Researcher: The target is a type II toxin-antitoxin system RelE/ParE family toxin from Streptomycetaceae, possibly just one domain of it.

Target sequence: MYALKYDATIAAVWDSLPPSVSARLSDVLASACTDPFTVTVPYGEDDGIMRMLVLDEVLVVIYLGHQTKTLHIYQIDYLG

Starting nanobody, numbered sequentially: EVQLVESGGGLVQAGGSLRLSCVASGIDVSKTLIAWYRQPPGNERDWVATIFRSYINYADSVKGRFTVSRDNAKNTLYLQMNSLEPEDTATYYCWDANRNIWGQGTLVTVSS

Here is the predicted structure of the unmutated complex.
């Protein structure tokens, strides 16, 4: 199980989302922390590190630290 | 209510071409991340390509040979497969990862 990591900039974006979108994002990120590869696709090269997922009107780019068992949110874009 | 239906698979000789279709209902393909995967006989599913809005990405093994495109009016995705090799033999699926919805698949067989 991966530990979710993100900085204050990402937290601010997350907090600015509509509440229903924010709640769904929390659910999908929990799933990604359990099994990152079942809910994401490669972002850029298929290197097992940079991954992307889309939830309705939100695009999230993450990167995985396999040795540290960490999932870092690199980017959240609200598209809607 | 969300459905993805692949079609266009068949038997083709090495070096040949096929175009696969993925017809979607219950979602808007212009706003949804859809990925193509393939499952070779007796193997796990492998990622082939992703399309989301203007973002398009391909697996290294198909880059330069496969092209994904979208027709928003028909709510349909296409996978143009050129220069086919026997290693491309697989059942091809489209996938909505957010909803974890798979199509039924379409079989592509490439003979040498």
């Amino acid at each position: 199980m991966y530990a979710l990591k993100y900085d204050a900039t990402i937290a601010a974006v997350w907090d600015s989302l509509p509440p229903s979108v924010s709640a769904r994002l929390s659910d999908v990120l929990a799933s990604a922390c359990t099994d990152p590869f079942t809910v994401t696709v490669p972002y850029g090269e298929d290197d097992g590190i940079m991954r992307m997922l889309v939830l309705d009107e939100v695009l999230v780019v993450i990167y995985l630290g396999h040795q540290t068992k960490t999932l870092h949110i690199y980017q959240i874009d609200y598209l809607g | 209510e969300v459905q993805l239906v692949e079609s266009g698979g068949g038997l083709v000789q090495a070096g040949g071409s096929l175009r696969l279709s993925c017809v979607a209902s219950g979602i808007d393909v212009s706003k949804t991340l859809i990925a193509w995967y393939r499952q070779p006989p007796g193997n796990e599913r492998d990622w082939v390509a992703t399309i989301f809005r203007s973002y398009i990405n391909y697996a290294d093994s198909v880059k330069g040979r496969f092209t994904v495109s979208r027709d928003n009016a028909k709510n349909t995705l296409y996978l143009q497969m050129n220069s086919l090799e026997p290693e491309d033999t697989a059942t091809y699926y489209c996938w909505d990862a957010n909803r974890n919805i798979w199509g039924q698949g379409t079989l592509v067989t490439v003979s040498s």

Modeller: Every structure and binding outcome here is computed, not measured.

Researcher: In the first round, is N98H a predicted downgrade from the starting design, our reference?

Modeller: Yes, a large one. Binder N98, in CDR3, rests against target V54, but with histidine the binder has no reliable pose. The ring may be too bulky for that spot.

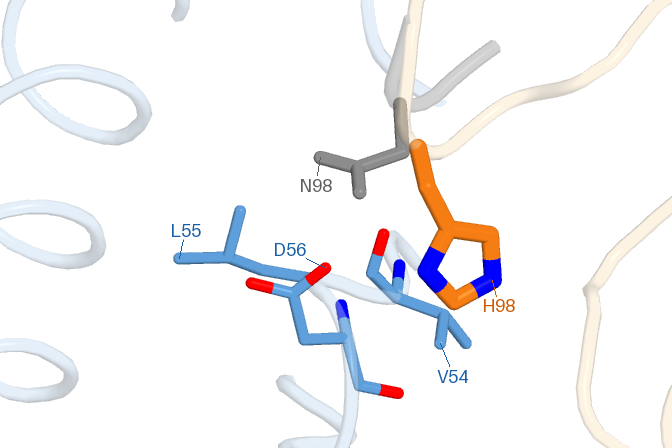
N98H laid onto the earlier design's pose near V54, L55 and D56, with the old side chain gray, the new one orange and target residues blue. Throughout, dashed lines are the polar contacts of just the one model drawn; a bond that most other predictions lack is treated as absent in the text.

Researcher: Briefly, Y55D with N98V, and binding?

Modeller: Predicted to be badly impaired, with no convincing pose. Binder Y55, in CDR2, lies against target Y43 and M52 and hydrogen-bonds to the G44 backbone. Aspartate replaces its ring with a short, charged group, while valine adds a branch at binder 98. Either could be responsible.

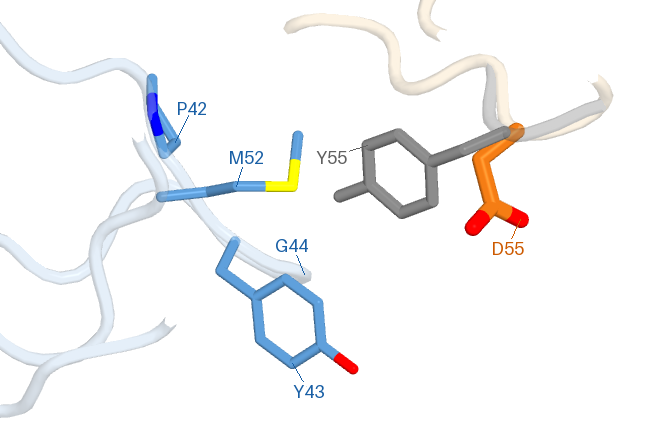
Y55D laid onto the earlier design's pose, with target P42, Y43, G44 and M52.

Researcher: Does N98A alone leave binding better or worse?

Modeller: Better, by prediction, so it becomes the reference. The alanine only grazes target V54, L55 and D56, and binder R53 gains a hydrogen bond to the D56 backbone. A smaller side chain may let the binder settle more comfortably against this stretch.

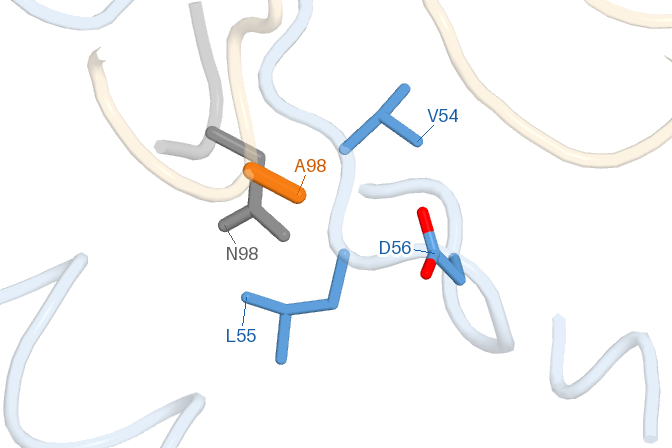
N98A, with target V54, L55 and D56.

Researcher: Rank F52W plus A98S against the reference.

Modeller: They look equivalent in the prediction, so the reference stays. Tryptophan at binder 52, in CDR2, meets the same target residues as phenylalanine: V54, L59 and L79. Serine brushes only V54, and binder R53 loses its bond to target D56. The edits could both be neutral, or could cancel.

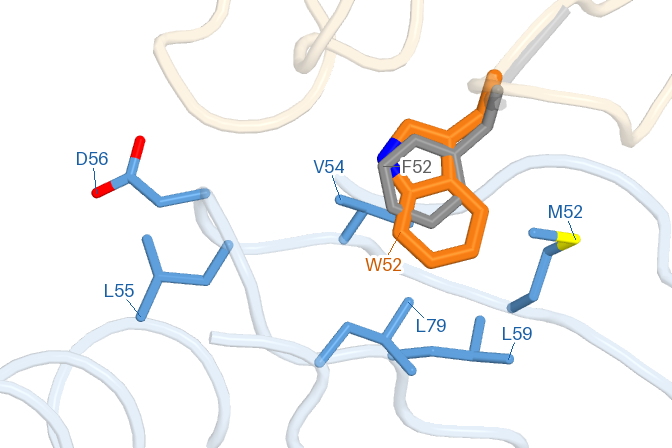
F52W, with target M52, V54, L55, D56, L59 and L79.

Researcher: What's the verdict on A98G?

Modeller: Neutral, with predicted binding about unchanged, and alanine stays. Glycine keeps a faint contact with target V54 and gives up those with L55 and D56. That suggests alanine helps more by being small than through anything its methyl group touches.

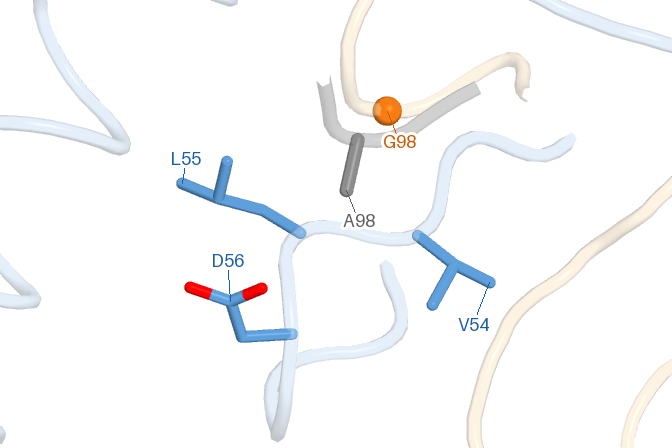
A98G, with target V54, L55 and D56.

Researcher: Do L33I and Y55F together make the binder stick better?

Modeller: No, they are predicted to make it far worse, and no dependable pose emerges. Binder L33, in CDR1, sits against target V54, and isoleucine moves its branch closer to the backbone. Phenylalanine keeps the ring at binder 55 but drops the hydroxyl, the likely partner of the target G44 backbone. Both changes are subtle, and their effects can't be separated.

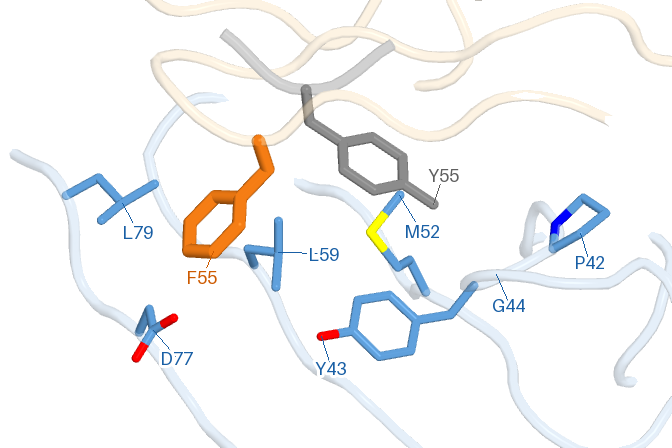
Y55F, with target P42, Y43, G44, M52, L59, D77 and L79.

Researcher: Should Y55S count as a downgrade?

Modeller: Yes, a severe one in the model, which cannot place the binder with confidence. Serine has a hydroxyl but lacks the reach of tyrosine, and has no ring to lay against target Y43 and M52. The position seems to need more than a polar group.

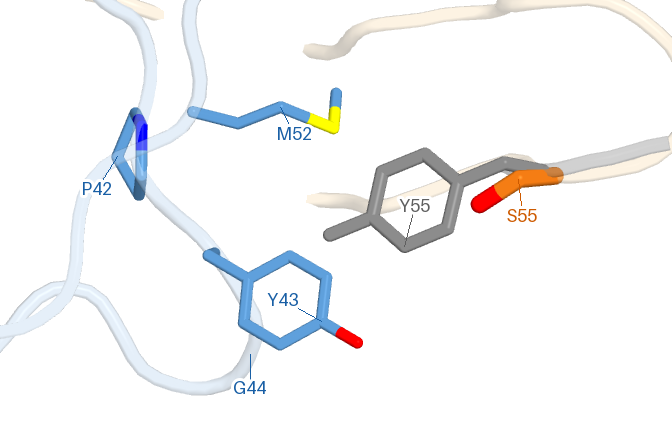
Y55S laid onto the earlier design's pose, with target P42, Y43, G44 and M52.

Researcher: What does T50E do to binding?

Modeller: It sharply impairs predicted binding. Binder T50, in CDR2, only skims target V41 and M52, yet glutamate leaves no credible pose. A longer, charged side chain probably fits poorly beside those hydrophobic residues. Light contact need not mean spare room.

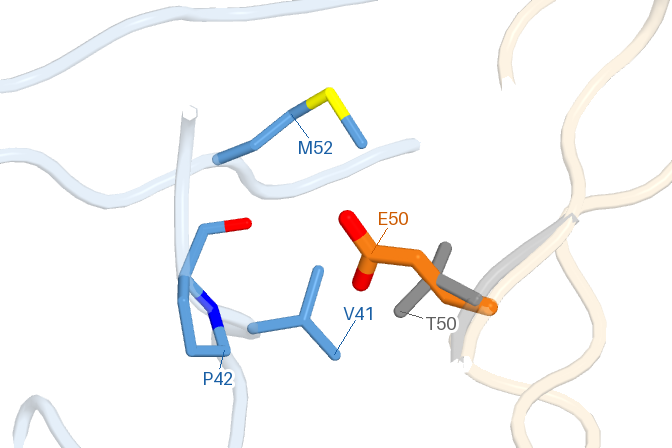
T50E laid onto the earlier design's pose, with target V41, P42 and M52.

Researcher: Is binding better or worse with N57L?

Modeller: Much worse, as modelled. Binder N57, in CDR2, hydrogen-bonds to the backbone of target P42 and G44. Leucine is similar in size but its side chain cannot make such bonds, and it merely brushes P42, Y43, G44 and M52. Binder Y55 also loses contact with target Y43. This target loop appears to need a polar partner for its backbone.

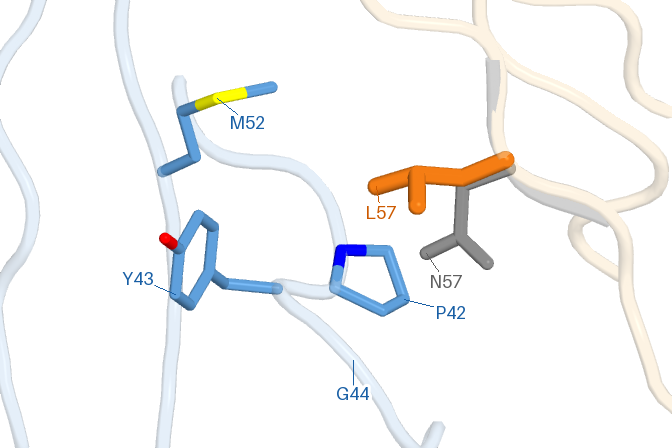
N57L, with target P42, Y43, G44 and M52.

Researcher: Which binds more strongly, the reference or a variant with K31R and A97N?

Modeller: The variant is predicted to, and both edits carry forward. At binder 31, in CDR1, arginine grazes target D56 just as lysine does. At 97, in CDR3, alanine hardly reaches target V54, whereas asparagine hydrogen-bonds to the backbone of V39 and V54 and rests against L53. Binder L33 picks up target M52, while binder R53 loses its bond to D56. The contacts point toward N97, whose amide can both donate and accept hydrogen bonds, but this round doesn't isolate it.

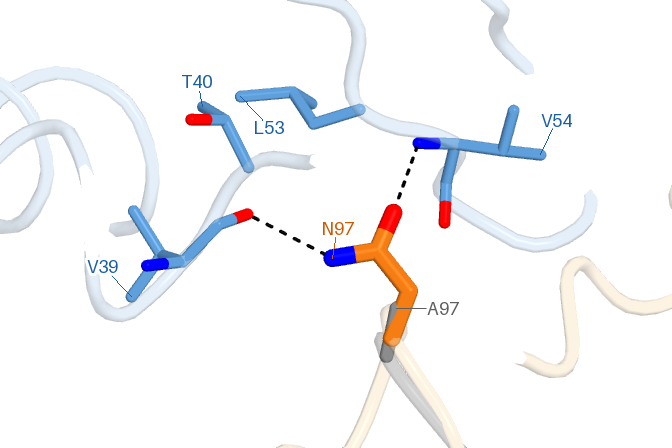
A97N, with target V39, T40, L53 and V54.

Researcher: And the verdict on D28T?

Modeller: Unfavourable, with weaker predicted binding, so aspartate stays. Neither residue at this CDR1 position makes lasting contact with the target, and the contacts don't explain the loss.

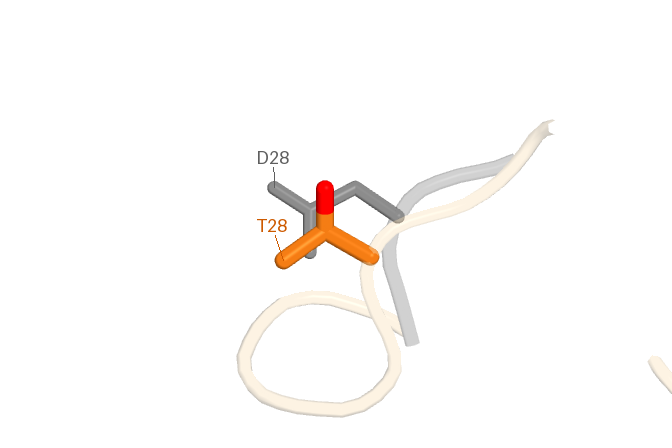
D28T, with no target residue close enough to draw.

Researcher: Does T50P with F52Y improve the binder's grip?

Modeller: No, predicted binding is far worse, with no trustworthy pose. Proline at binder 50, beside target V41, removes a backbone NH and could distort the start of CDR2. Tyrosine at binder 52 brings a hydroxyl toward the hydrophobic patch of target V54, L59 and L79. Either or both could do the damage.

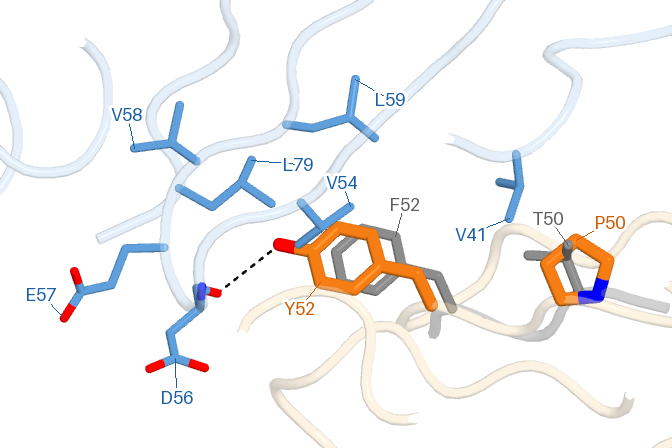
F52Y and T50P, with target V41, V54, D56, E57, V58, L59 and L79.

Researcher: Is T32I with A98T a step down from the reference?

Modeller: Yes, a big predicted step down. Binder T32, in CDR1, lightly touches target D56, and isoleucine there has no stable contact. Binder A98 now sits against target L55, and threonine trades that for a hydrogen bond to the V54 backbone, so a new bond is no guarantee of a gain. Crowding at 98 would fit the earlier rounds, but T32I may be to blame too.

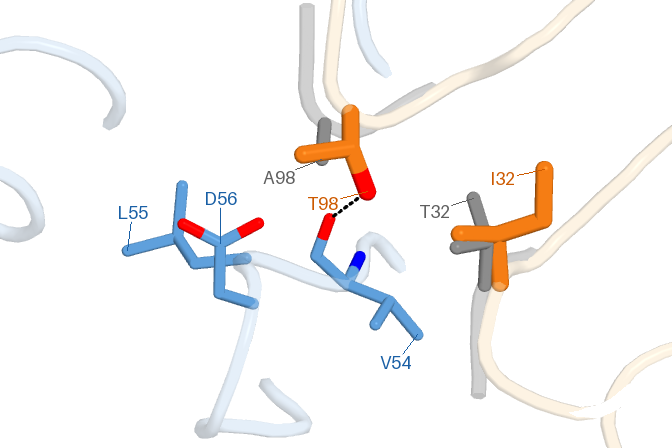
A98T and T32I, with target V54, L55 and D56.

Researcher: Briefly, F52W by itself?

Modeller: It improves predicted binding and joins the reference. Tryptophan keeps target V54, L59 and L79 and now reaches M52 too, so the larger ring plausibly covers the hydrophobic patch more fully. The backbone of binder A98 gains a hydrogen bond to target R24, though binder L33 lets go of target M52, and binder R53 of L79. The earlier tie with F52W includes A98S and lacks R31 and N97, so either difference could explain the contrast.

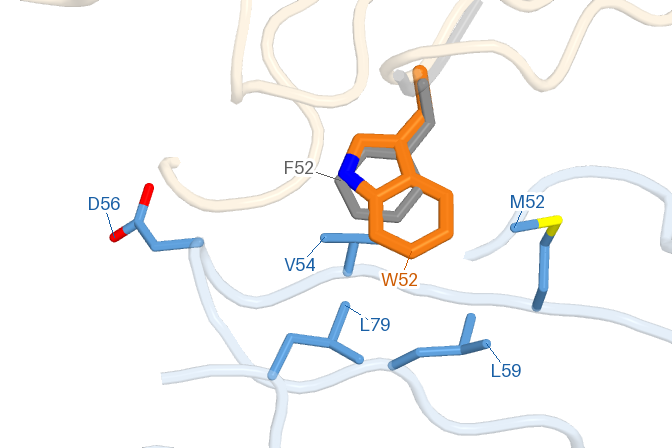
F52W, with target M52, V54, D56, L59 and L79.

Researcher: Does going back with N97A leave binding better or worse?

Modeller: Far worse, by prediction. Alanine loses the bonds to the backbone of target V39 and V54 and the contact with L53. The loss spreads, as binder L33 comes off target V41 and binder A98 no longer bonds to target R24. With R31 still present, this isolates N97 as important and suggests that it anchors CDR3.

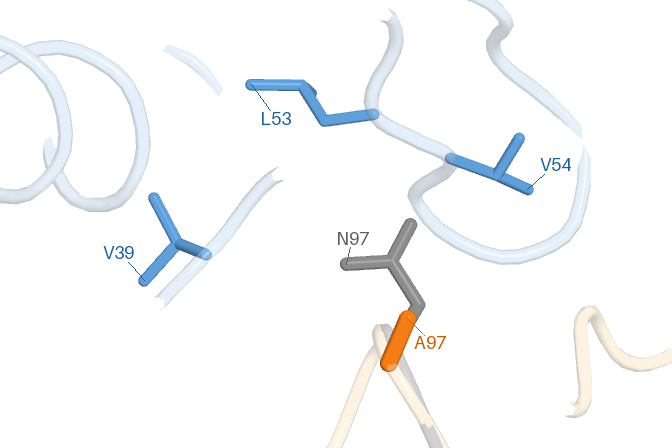
N97A, with target V39, L53 and V54.

Researcher: How does Y55S rank against the present reference?

Modeller: The reference is predicted to bind far more strongly. Its Y55 still bonds to the target G44 backbone and leans on M52, and serine again leaves the pose unresolved. The gains elsewhere apparently cannot make up for this tyrosine.

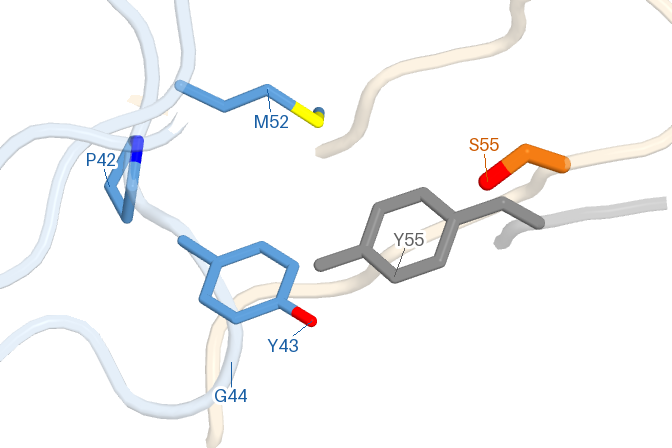
Y55S, with target P42, Y43, G44 and M52.

Researcher: What's the verdict on T50I?

Modeller: Strongly unfavourable in the prediction, with no settled pose. Binder T50 just brushes target V41, which might seem to invite a hydrophobic residue. But isoleucine is larger and has no hydroxyl. Since glutamate also fares badly, the trouble may be limited space and not simply charge.

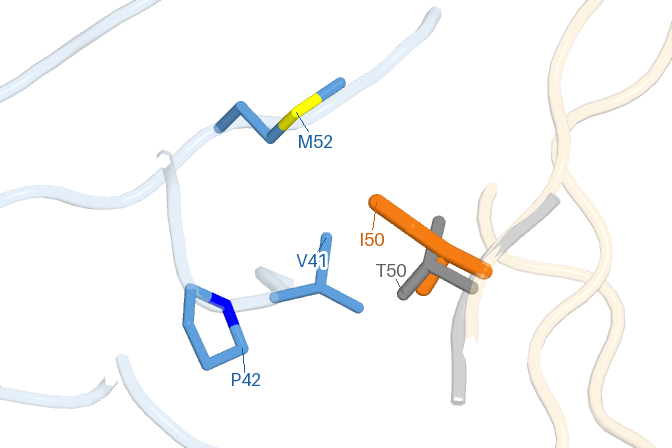
T50I, with target V41, P42 and M52.

Researcher: Do R31E and R99G help it stick?

Modeller: No, predicted binding falls steeply. Binder R99, in CDR3, forms a salt bridge with target D56, while glycine there only grazes target R24. Glutamate at binder 31 loses arginine's light contact with D56 and may be repelled by it. Both edits remove positive charge near that aspartate, a plausible cause, though their shares are unknown.

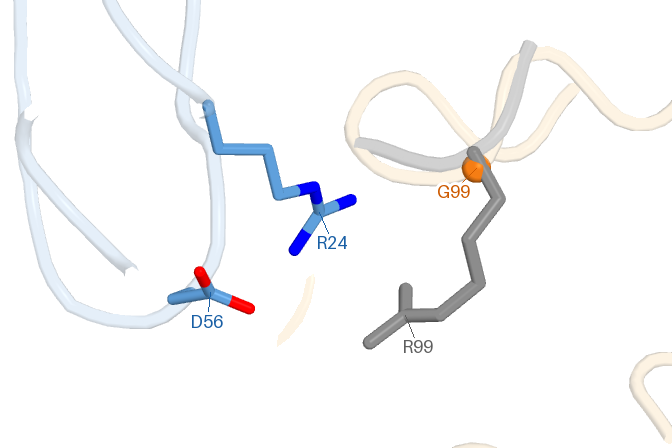
R99G, with target R24 and D56.

Researcher: Would you call T50S a downgrade?

Modeller: Yes, a predicted downgrade, though milder than the other edits at binder 50. Serine keeps the hydroxyl and the faint contact with target V41, so the contacts don't show why. Threonine's methyl may fill a small gap or steady CDR2.

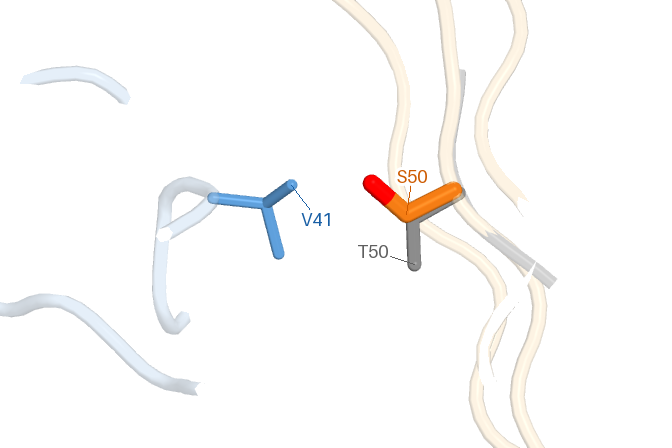
T50S, with target V41.

Researcher: Which design comes out best overall?

Modeller: The one carrying K31R, F52W, A97N and N98A. It is predicted to bind far better than the start, with a confidently modelled interface.

Its sequence: EVQLVESGGGLVQAGGSLRLSCVASGIDVSRTLIAWYRQPPGNERDWVATIWRSYINYADSVKGRFTVSRDNAKNTLYLQMNSLEPEDTATYYCWDNARNIWGQGTLVTVSS

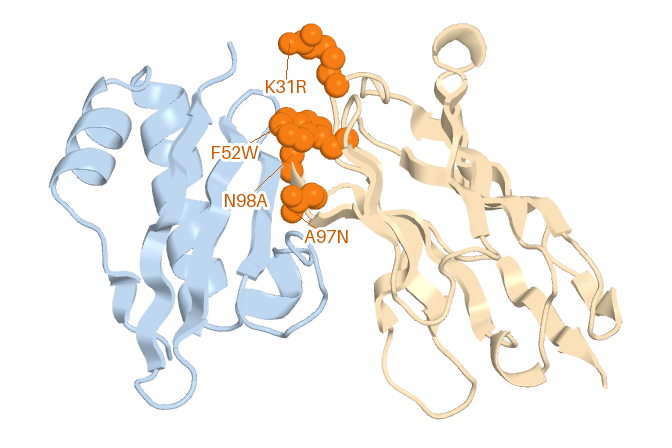
The whole final complex, with the target pale blue, the binder pale orange and the side chains that differ from the start as orange spheres.

Researcher: So what does this target want from a binder?

Modeller: The predictions favour hydrophobic cover combined with hydrogen bonds to the target's backbone. The cover comes from a large aromatic at binder 52, with tryptophan the best tried, over target M52, V54, L59 and L79. Binder L33, W47 and W95 all lie against target V41, although none is edited on its own.

For the backbone bonds, the predictions favour asparagine at binder 97, bridging target V39 and V54, and tyrosine at 55 and asparagine at 57, both holding target G44. Binder 98 does best small, as alanine or glycine, and 50 as threonine. Positive charge near target D56 looks worth keeping, with binder R99 supplying the salt bridge, though that evidence comes from a paired edit.

They disfavour bulk at binder 98, any tested replacement at 50, shortening 55, and stripping the amide from 57 or 97. Even residues that make little or no contact, such as binder T50 and D28, can cost predicted binding when changed.